The surface covered by the binder, a nanobody, was a largely helical face of a TNase-like domain-containing protein from Oscillatoriales, with adjoining loops and a mix of aromatic, aliphatic and charged side chains. All structures and outcomes were computed, and none was tested by experiment.

Target sequence: MKMKVAFITDGDTIGVICPSQFEGNKRLRLVGIDCPERKSVEGQIARDYTYSLCPPNQEIKVVLVTGDRHWGRLVGAVYIEEGIYVNELIVSAGWARAVPEFQIQTPQWERIVKAEEWAKRRKLGIWAEGANSRGSQYK

Starting nanobody: QVQLQESGGGLVQAGGSLRLSCAASGNISSKDNMGWYRQAPGKEREFVAGISLRYTYYADSVKGRFTISRDNAKNTVYLQMNSLKPEDTAVYYCAAQDPLKLYDYWGQGTQVTVSS

Co-folded model of the target and the binder:
Amino acid sequence: MKMKVAFITDGDTIGVICPSQFEGNKRLRLVGIDCPERKSVEGQIARDYTYSLCPPNQEIKVVLVTGDRHWGRLVGAVYIEEGIYVNELIVSAGWARAVPEFQIQTPQWERIVKAEEWAKRRKLGIWAEGANSRGSQYK
Amino acid sequence: QVQLQESGGGLVQAGGSLRLSCAASGNISSKDNMGWYRQAPGKEREFVAGISLRYTYYADSVKGRFTISRDNAKNTVYLQMNSLKPEDTAVYYCAAQDPLKLYDYWGQGTQVTVSS
């Protein structure tokens, strides 16, 4: 399903426009990953990283996991040109954790886990020494 | 293919400064992570400093003394090392990480020796 980016809220949440499906903007949560809280330094970096992949007005492909309006937002996997999996790329760059509780709902979950392991071994981003005792609060 | 070439290593007295450079050739995206690692004799390679987009981060042992920076126009990453201590003696390796392909590129290393 094609959508357009309206804004970036934080590293794992973006605003999207899809006039064929809904009026105005909706929030879209990137399934299966968890970025640091946006008020933290690491959260601001994660938000900037997501912005660099999906700037406002960018066309994206979304695979919706749930469309339940009772939660007030969409949940899904985001792809940009040439099939680049945005959820995975944020993780492999070191700016999000994998969230095992969403394994079944997350497309290509094995890639997310591999991306996390790859980033951890290299101490990228949130995995750097001293960066992280607070990571658990973003779950 | 990406190739990394370090320069700027050498012998320096404790308290001195050195500036390492890492020139990258080939296709490096500004979204790739670049960083410095070091390995002292008999020890495992350890992280020193990294840069992603415009954000920098450091191992606790070098924080406040070392500064990483990047010149995207020249595809070059720098490590300014101040207040050097004998325990900073190591081979320093430049690395680049491609998070899209899950791949590392490494330089051959440059020796830094800090004498008392």
């Amino acid at each position: 399903m094609k959508m357009k980016v309206a804004f970036i809220t934080d590293g794992d949440t973006i605003g999207v426009i899809c006039p064929s499906q809904f009026e105005g903007n909706k929030r879209l949560r990137l399934v299966g990953i968890d970025c640091p809280e946006r008020k933290s330094v690491e959260g601001q970096i994660a938000r900037d990283y997501t912005y660099s992949l999906c700037p406002p007005n960018q066309e994206i492909k979304v695979v919706l996991v749930t469309g339940d309006r009772h939660w007030g937002r969409l949940v899904g996997a985001v792809y940009i040109e040439e099939g680049i999996y945005v959820n995975e790329l944020i993780v492999s760059a070191g700016w999000a954790r994998a969230v095992p509780e969403f394994q079944i709902q997350t497309p290509q979950w094995e890639r997310i886990v591999k991306a996390e392991e790859w980033a951890k071994r290299r101490k990228l981003g949130i995995w750097a020494e001293g960066a992280n005792s607070r990571g658990s609060q973003y779950k | 293919q990406v190739q990394l070439q370090e320069s700027g290593g050498g012998l320096v007295q404790a308290g001195g400064s050195l500036r390492l450079s890492c020139a990258a050739s080939g296709n490096i995206s500004s979204k790739d992570n670049m960083g410095w690692y070091r390995q002292a004799p008999g020890k495992e390679r350890e992280f020193v400093a990294g840069i992603s987009l415009r954000y920098t981060y450091y191992a606790d042992s070098v924080k406040g003394r070392f500064t990483i920076s990047r010149d995207n126009a020249k595809n070059t990453v720098y490590l300014q090392m101040n207040s050097l201590k004998p325990e900073d003696t190591a081979v320093y390796y430049c690395a680049a990480q491609d998070p899209l392909k899950l791949y590392d590129y490494w330089g051959q290393g440059t020796q830094v020796t800090v004498s008392s």

Numbering ran sequentially along each chain, without an antibody scheme. Every substitution was made in the binder, and each design was compared with the parent, the best design up to that point.

The first design changed L to A at position 53 and R to S at position 54, in CDR2. The leucine had rested against target D48 and Y49, and the arginine had formed a salt bridge with D48. The pair likely disfavored complex formation strongly, and no reliable binding mode emerged. Removing nonpolar bulk and a complementary charge together may have left this helix poorly held.

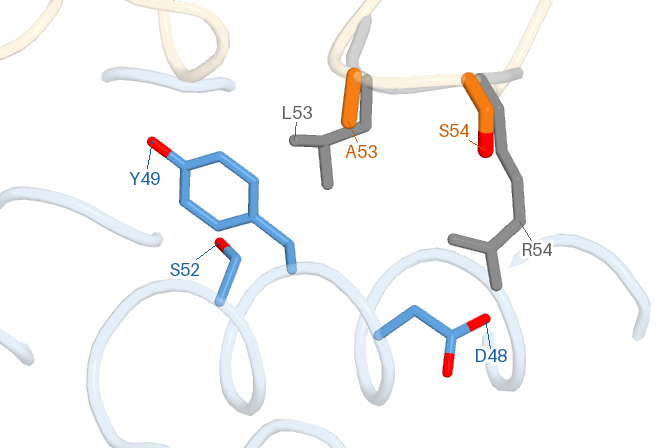
L to A at position 53 and R to S at position 54 near target D48, Y49 and S52, with old side chains gray, new ones orange and target residues blue. The close-ups each come from a single predicted structure, whose polar contacts are dashed; the text goes by what most predictions agree on, which may be fewer bonds.

The next combined K to L at position 31, Y to V at position 57 and D to M at position 98. The lysine had touched target S52 and L53, the tyrosine had met G125 and A128, and the aspartate had grazed W118. The predicted outcome was a large loss of affinity. The binder could not be placed with confidence, and no single substitution could be blamed.

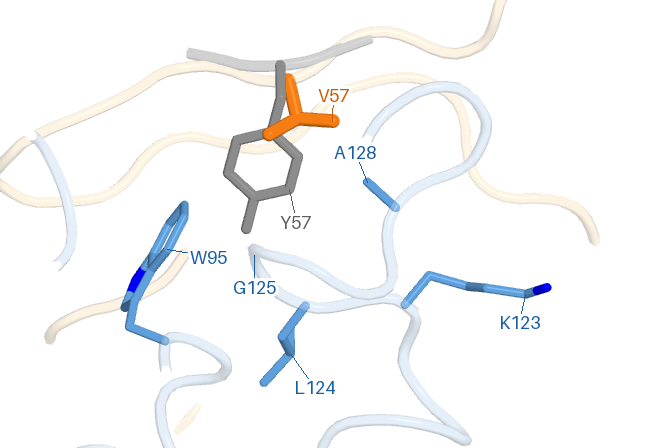
Y to V at position 57, laid onto the parent's pose, near target W95, G125 and A128.

N to Q at position 33 and Y to L at position 55 altered residues that had contacted target L124 and I45, respectively. With both present, the binder's hold was predicted to loosen. The glutamine still met L124, and the leucine touched I45 and W95, so the contacts did not explain the decline.

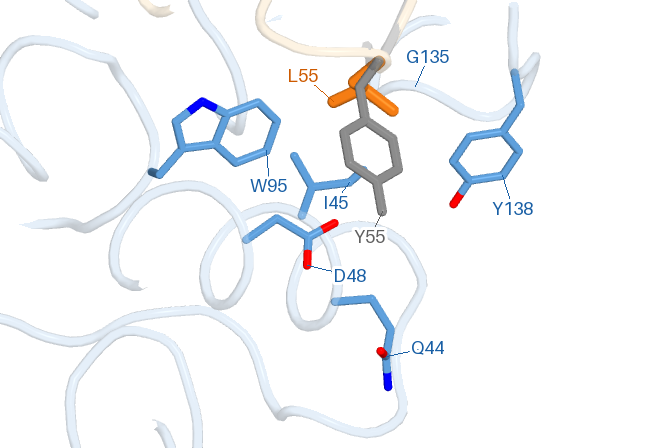
Y to L at position 55 near target I45, D48 and W95.

Y to I at position 57 was paired with P to E at position 99. The tyrosine had lain against target G125 and A128, while the CDR3 proline had contacted L89, S92 and A93 and made a backbone hydrogen bond to S92. Complex formation was likely much less favorable, and no dependable pose was found. A carboxylate may have been costly in that mostly nonpolar patch, though loss of the tyrosine ring could also have been responsible.

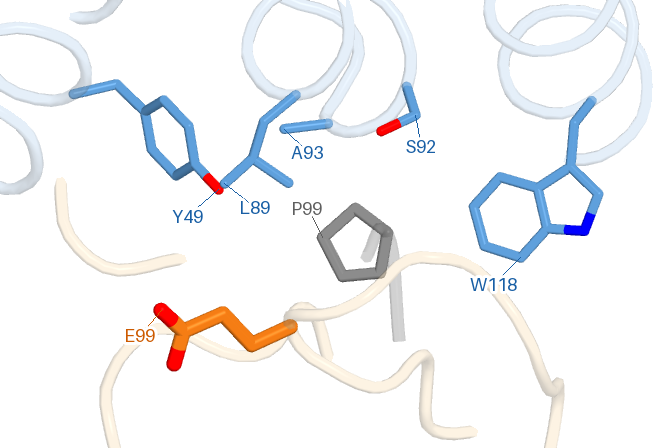
P to E at position 99, laid onto the parent's pose, near target L89, S92 and A93.

Another design carried K to F at position 31 and P to S at position 99, replacing the lysine beside target S52 and L53 and the proline beside L89, S92 and A93. Predicted affinity fell steeply. Without a trustworthy model of the complex, the cause remained open.

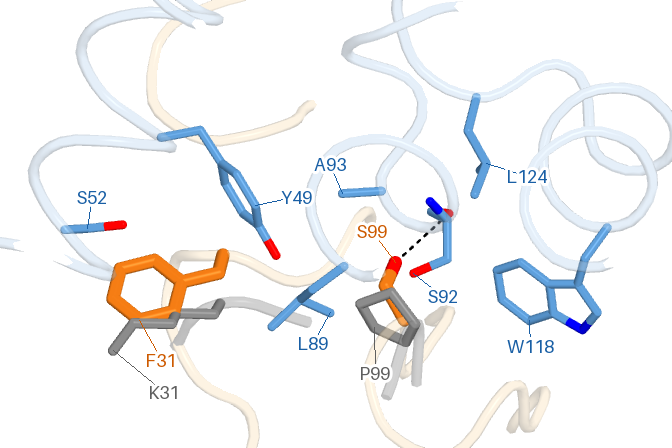
K to F at position 31 and P to S at position 99 near target Y49, S52, S92 and A93.

Q to F at position 97 replaced a CDR3 glutamine that had touched target W118 and L124. With this substitution, the hold was expected to tighten, and the design became the parent. The phenylalanine kept both contacts and added R122. Its ring probably suited a site lined by an indole, a leucine and an arginine's long side chain better than a polar amide had.

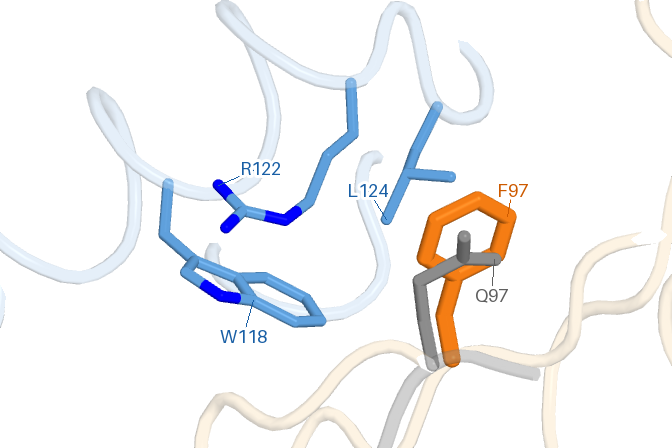
Q to F at position 97 near target W118, R122 and L124.

N to F at position 33 and L to Y at position 53 followed. In the new parent, the asparagine had hydrogen-bonded to the backbone of target A93, and the leucine had met D48 and Y49. The pair likely disfavored complex formation. The phenylalanine touched L124 but could not supply the hydrogen bond, and the tyrosine retained only D48. Either loss may have outweighed a new contact between binder Y55 and target Y138.

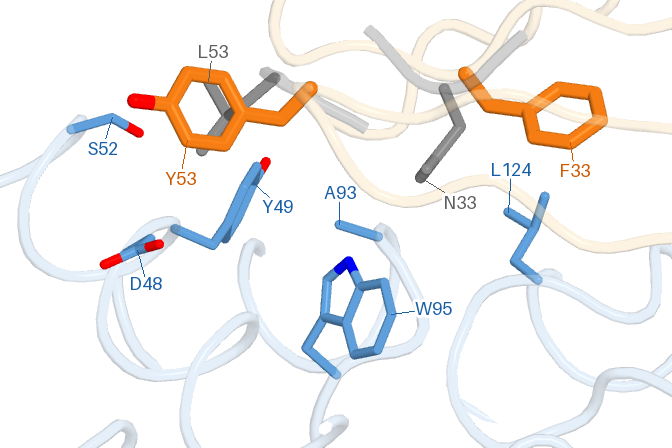
N to F at position 33 and L to Y at position 53 near target D48, Y49, A93 and L124.

Y to T at position 55 shortened a side chain that, in this parent, lay against target I45 and D48 and hydrogen-bonded to D48. The prediction was a large loss of affinity. The threonine kept only I45, and binder Y57 lost its hydrogen bond to the target G125 backbone, although binder L100 gained contact with L89. Threonine was probably too short to carry its hydroxyl to the aspartate.

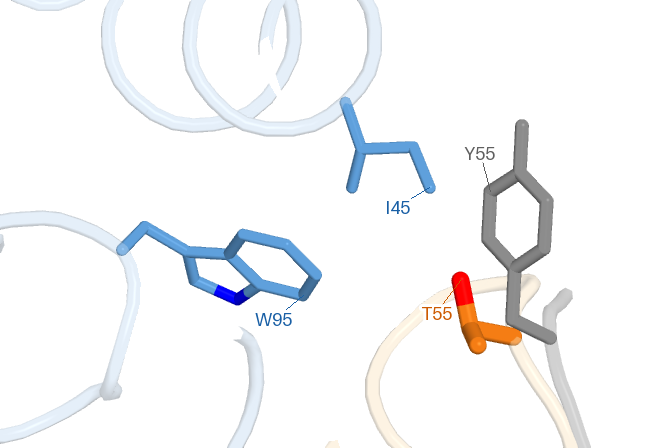
Y to T at position 55, with the old binder laid onto the new pose, near target I45 and W95.

D to N at position 104 neutralized the CDR3 aspartate that had formed a salt bridge with target R122. With the amide present, the hold was expected to loosen greatly, and no credible pose remained. Because the two side chains are nearly the same size, the result pointed to a need for the negative charge.

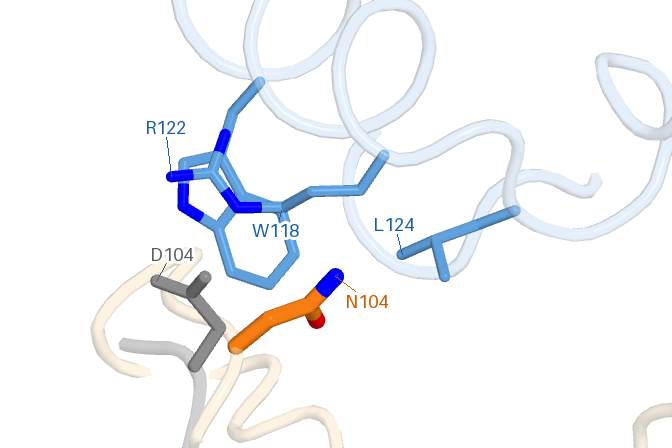
D to N at position 104, laid onto the parent's pose, near target W118, R122 and L124.

Y to E at position 57 replaced a ring that had by now contacted target W95, G125 and A128 and hydrogen-bonded to the G125 backbone. This likely disfavored complex formation severely, leaving the binder's placement uncertain. Like the valine and isoleucine tried there in combinations, glutamate lacked both the flat ring and the hydroxyl that probably fitted this loop.

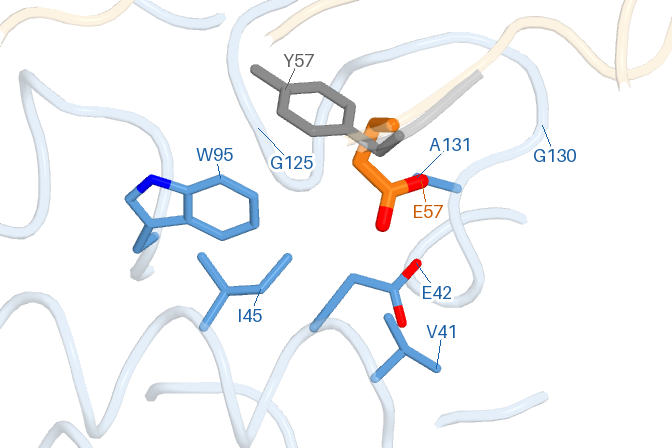
Y to E at position 57, laid onto the parent's pose, near target I45, W95 and G125.

L to P at position 53 exchanged the leucine lying against target D48 and Y49. The predicted result was a large drop in affinity. The proline made no lasting contact with the target, and binder K31 lost touch with target S52. Proline probably lacked the reach and may also have distorted CDR2.

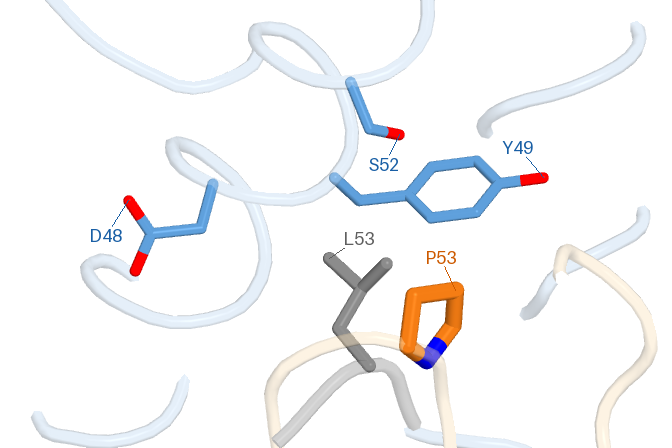
L to P at position 53 near target D48, Y49 and S52.

L to E at position 53 placed an acid at the same D48 and Y49 contact. Here the modelled hold loosened, by a smaller margin. The glutamate found no stable partner, and binder Y55 and Y57 lost close contact with target D48 and G125, respectively, although binder K63 reached S133 and L100 reached L89. Repulsion from D48 was plausible, but the common feature of the proline, glutamate and tyrosine replacements was lost contact with Y49.

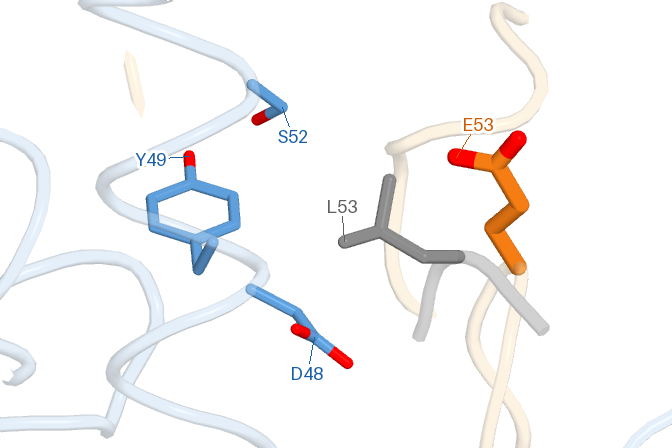
L to E at position 53 near target D48, Y49 and S52.

L to A at position 102 trimmed a CDR3 residue that had rested on target W118 and hydrogen-bonded to it through the backbone. Complex formation was likely far less favorable. The alanine still touched W118, but the hydrogen bond was gone. The larger leucine had probably covered more of the indole and held the backbone in place.

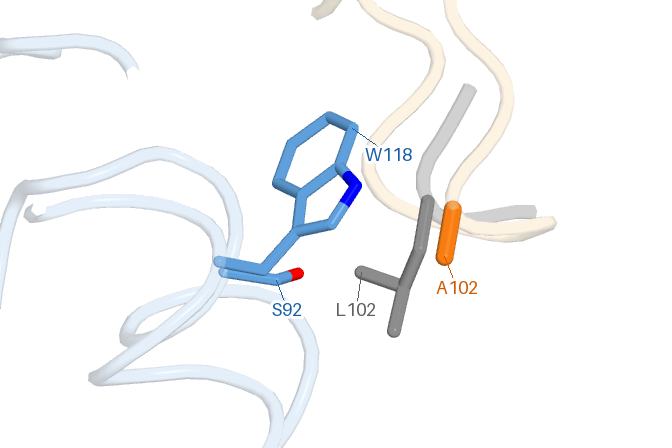
L to A at position 102 near target S92 and W118.

S to V at position 52 was combined with P to S at position 99. The binder's serine had touched target W95, and the proline had contacted L89, S92 and A93, with a backbone hydrogen bond to S92. A gain of affinity was predicted, and this design became the parent. The valine met both Y49 and W95, plausibly a good setting for a branched nonpolar group. The new serine gave up L89, kept the other contacts and added a hydrogen bond to the S92 backbone. Since it had also appeared in a much poorer design, its own contribution was uncertain.

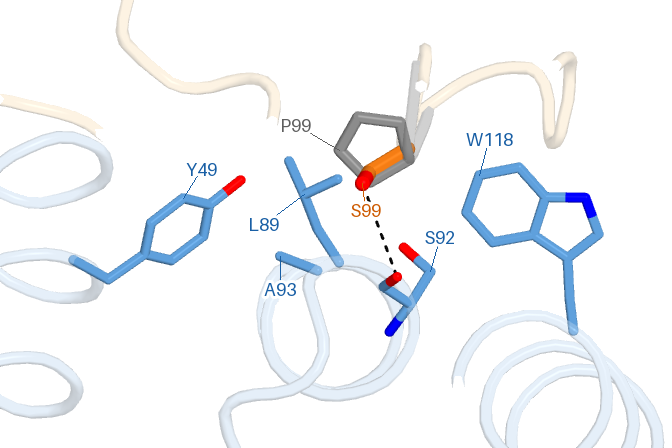
P to S at position 99 near target L89, S92 and A93.

N to Y at position 33, F to Y at position 97 and D to Q at position 104 came together. The asparagine had bonded to the target A93 backbone and touched L124, the phenylalanine had met W118, R122 and L124, and the aspartate had paired with R122. With all three present, the hold was expected to weaken drastically, and no convincing complex formed in the model. Neutralizing position 104 had been enough for this before, so the tyrosines could not be judged.

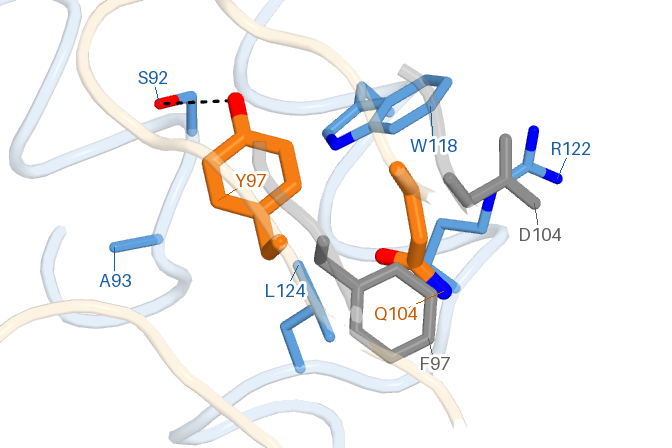
F to Y at position 97 and D to Q at position 104 near target W118, R122 and L124.

K to F at position 31, N to Q at position 33 and Y to L at position 103 formed another set. The lysine had contacted and hydrogen-bonded with target Y49 and S52, the asparagine had engaged A93 and L124, and the tyrosine had only brushed W118. The set likely favored complex formation and was kept. The glutamine retained the bond to the A93 backbone and added one to W95, while the phenylalanine made no persistent contact and the leucine remained marginal. Binder D32 and Y37 gained hydrogen bonds to target Y49 and the K123 backbone, respectively. Binder F47 lost contact with K123, Y57 lost A128, and S99 lost its added bond to S92. The new hydrogen bonds may have outweighed these losses, but no substitution was isolated, and both F31 and Q33 had appeared in poorer designs, suggesting that context mattered.

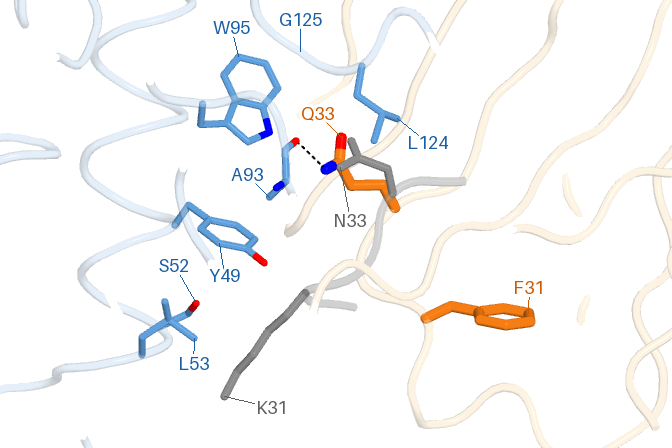
K to F at position 31 and N to Q at position 33 near target Y49, S52, A93 and W95.

This last design was the best overall, predicted to bind far better than the start through a confidently modelled interface. It carried F31, Q33, V52, F97, S99 and L103.

Final nanobody: QVQLQESGGGLVQAGGSLRLSCAASGNISSFDQMGWYRQAPGKEREFVAGIVLRYTYYADSVKGRFTISRDNAKNTVYLQMNSLKPEDTAVYYCAAFDSLKLLDYWGQGTQVTVSS

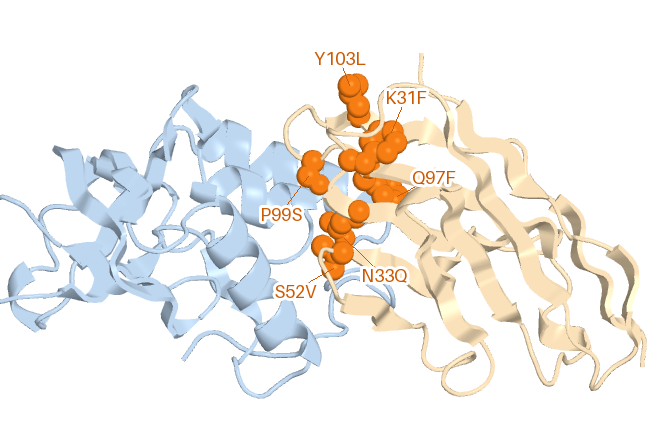
The final complex, with the target pale blue, the binder pale orange and side chains that differ from the start as orange spheres.

The predictions favored a binder that gripped two regions. Around target W118, R122 and L124, they favored an aromatic ring at position 97, a bulky aliphatic residue at 102 and a negative charge at 104, each supported by a single substitution. Around target I45, D48, Y49, W95 and G125, single substitutions supported leucine at 53 and tyrosines at 55 and 57, whose rings provided surface while their hydroxyls made hydrogen bonds. Evidence for arginine at 54 opposite D48, valine at 52, an amide at 33 and a small uncharged residue at 99 came only from combinations. The changes to avoid, on these predictions, were neutralizing position 104, shrinking 55 or 102, putting an acid at 53 or 57, and putting proline at 53.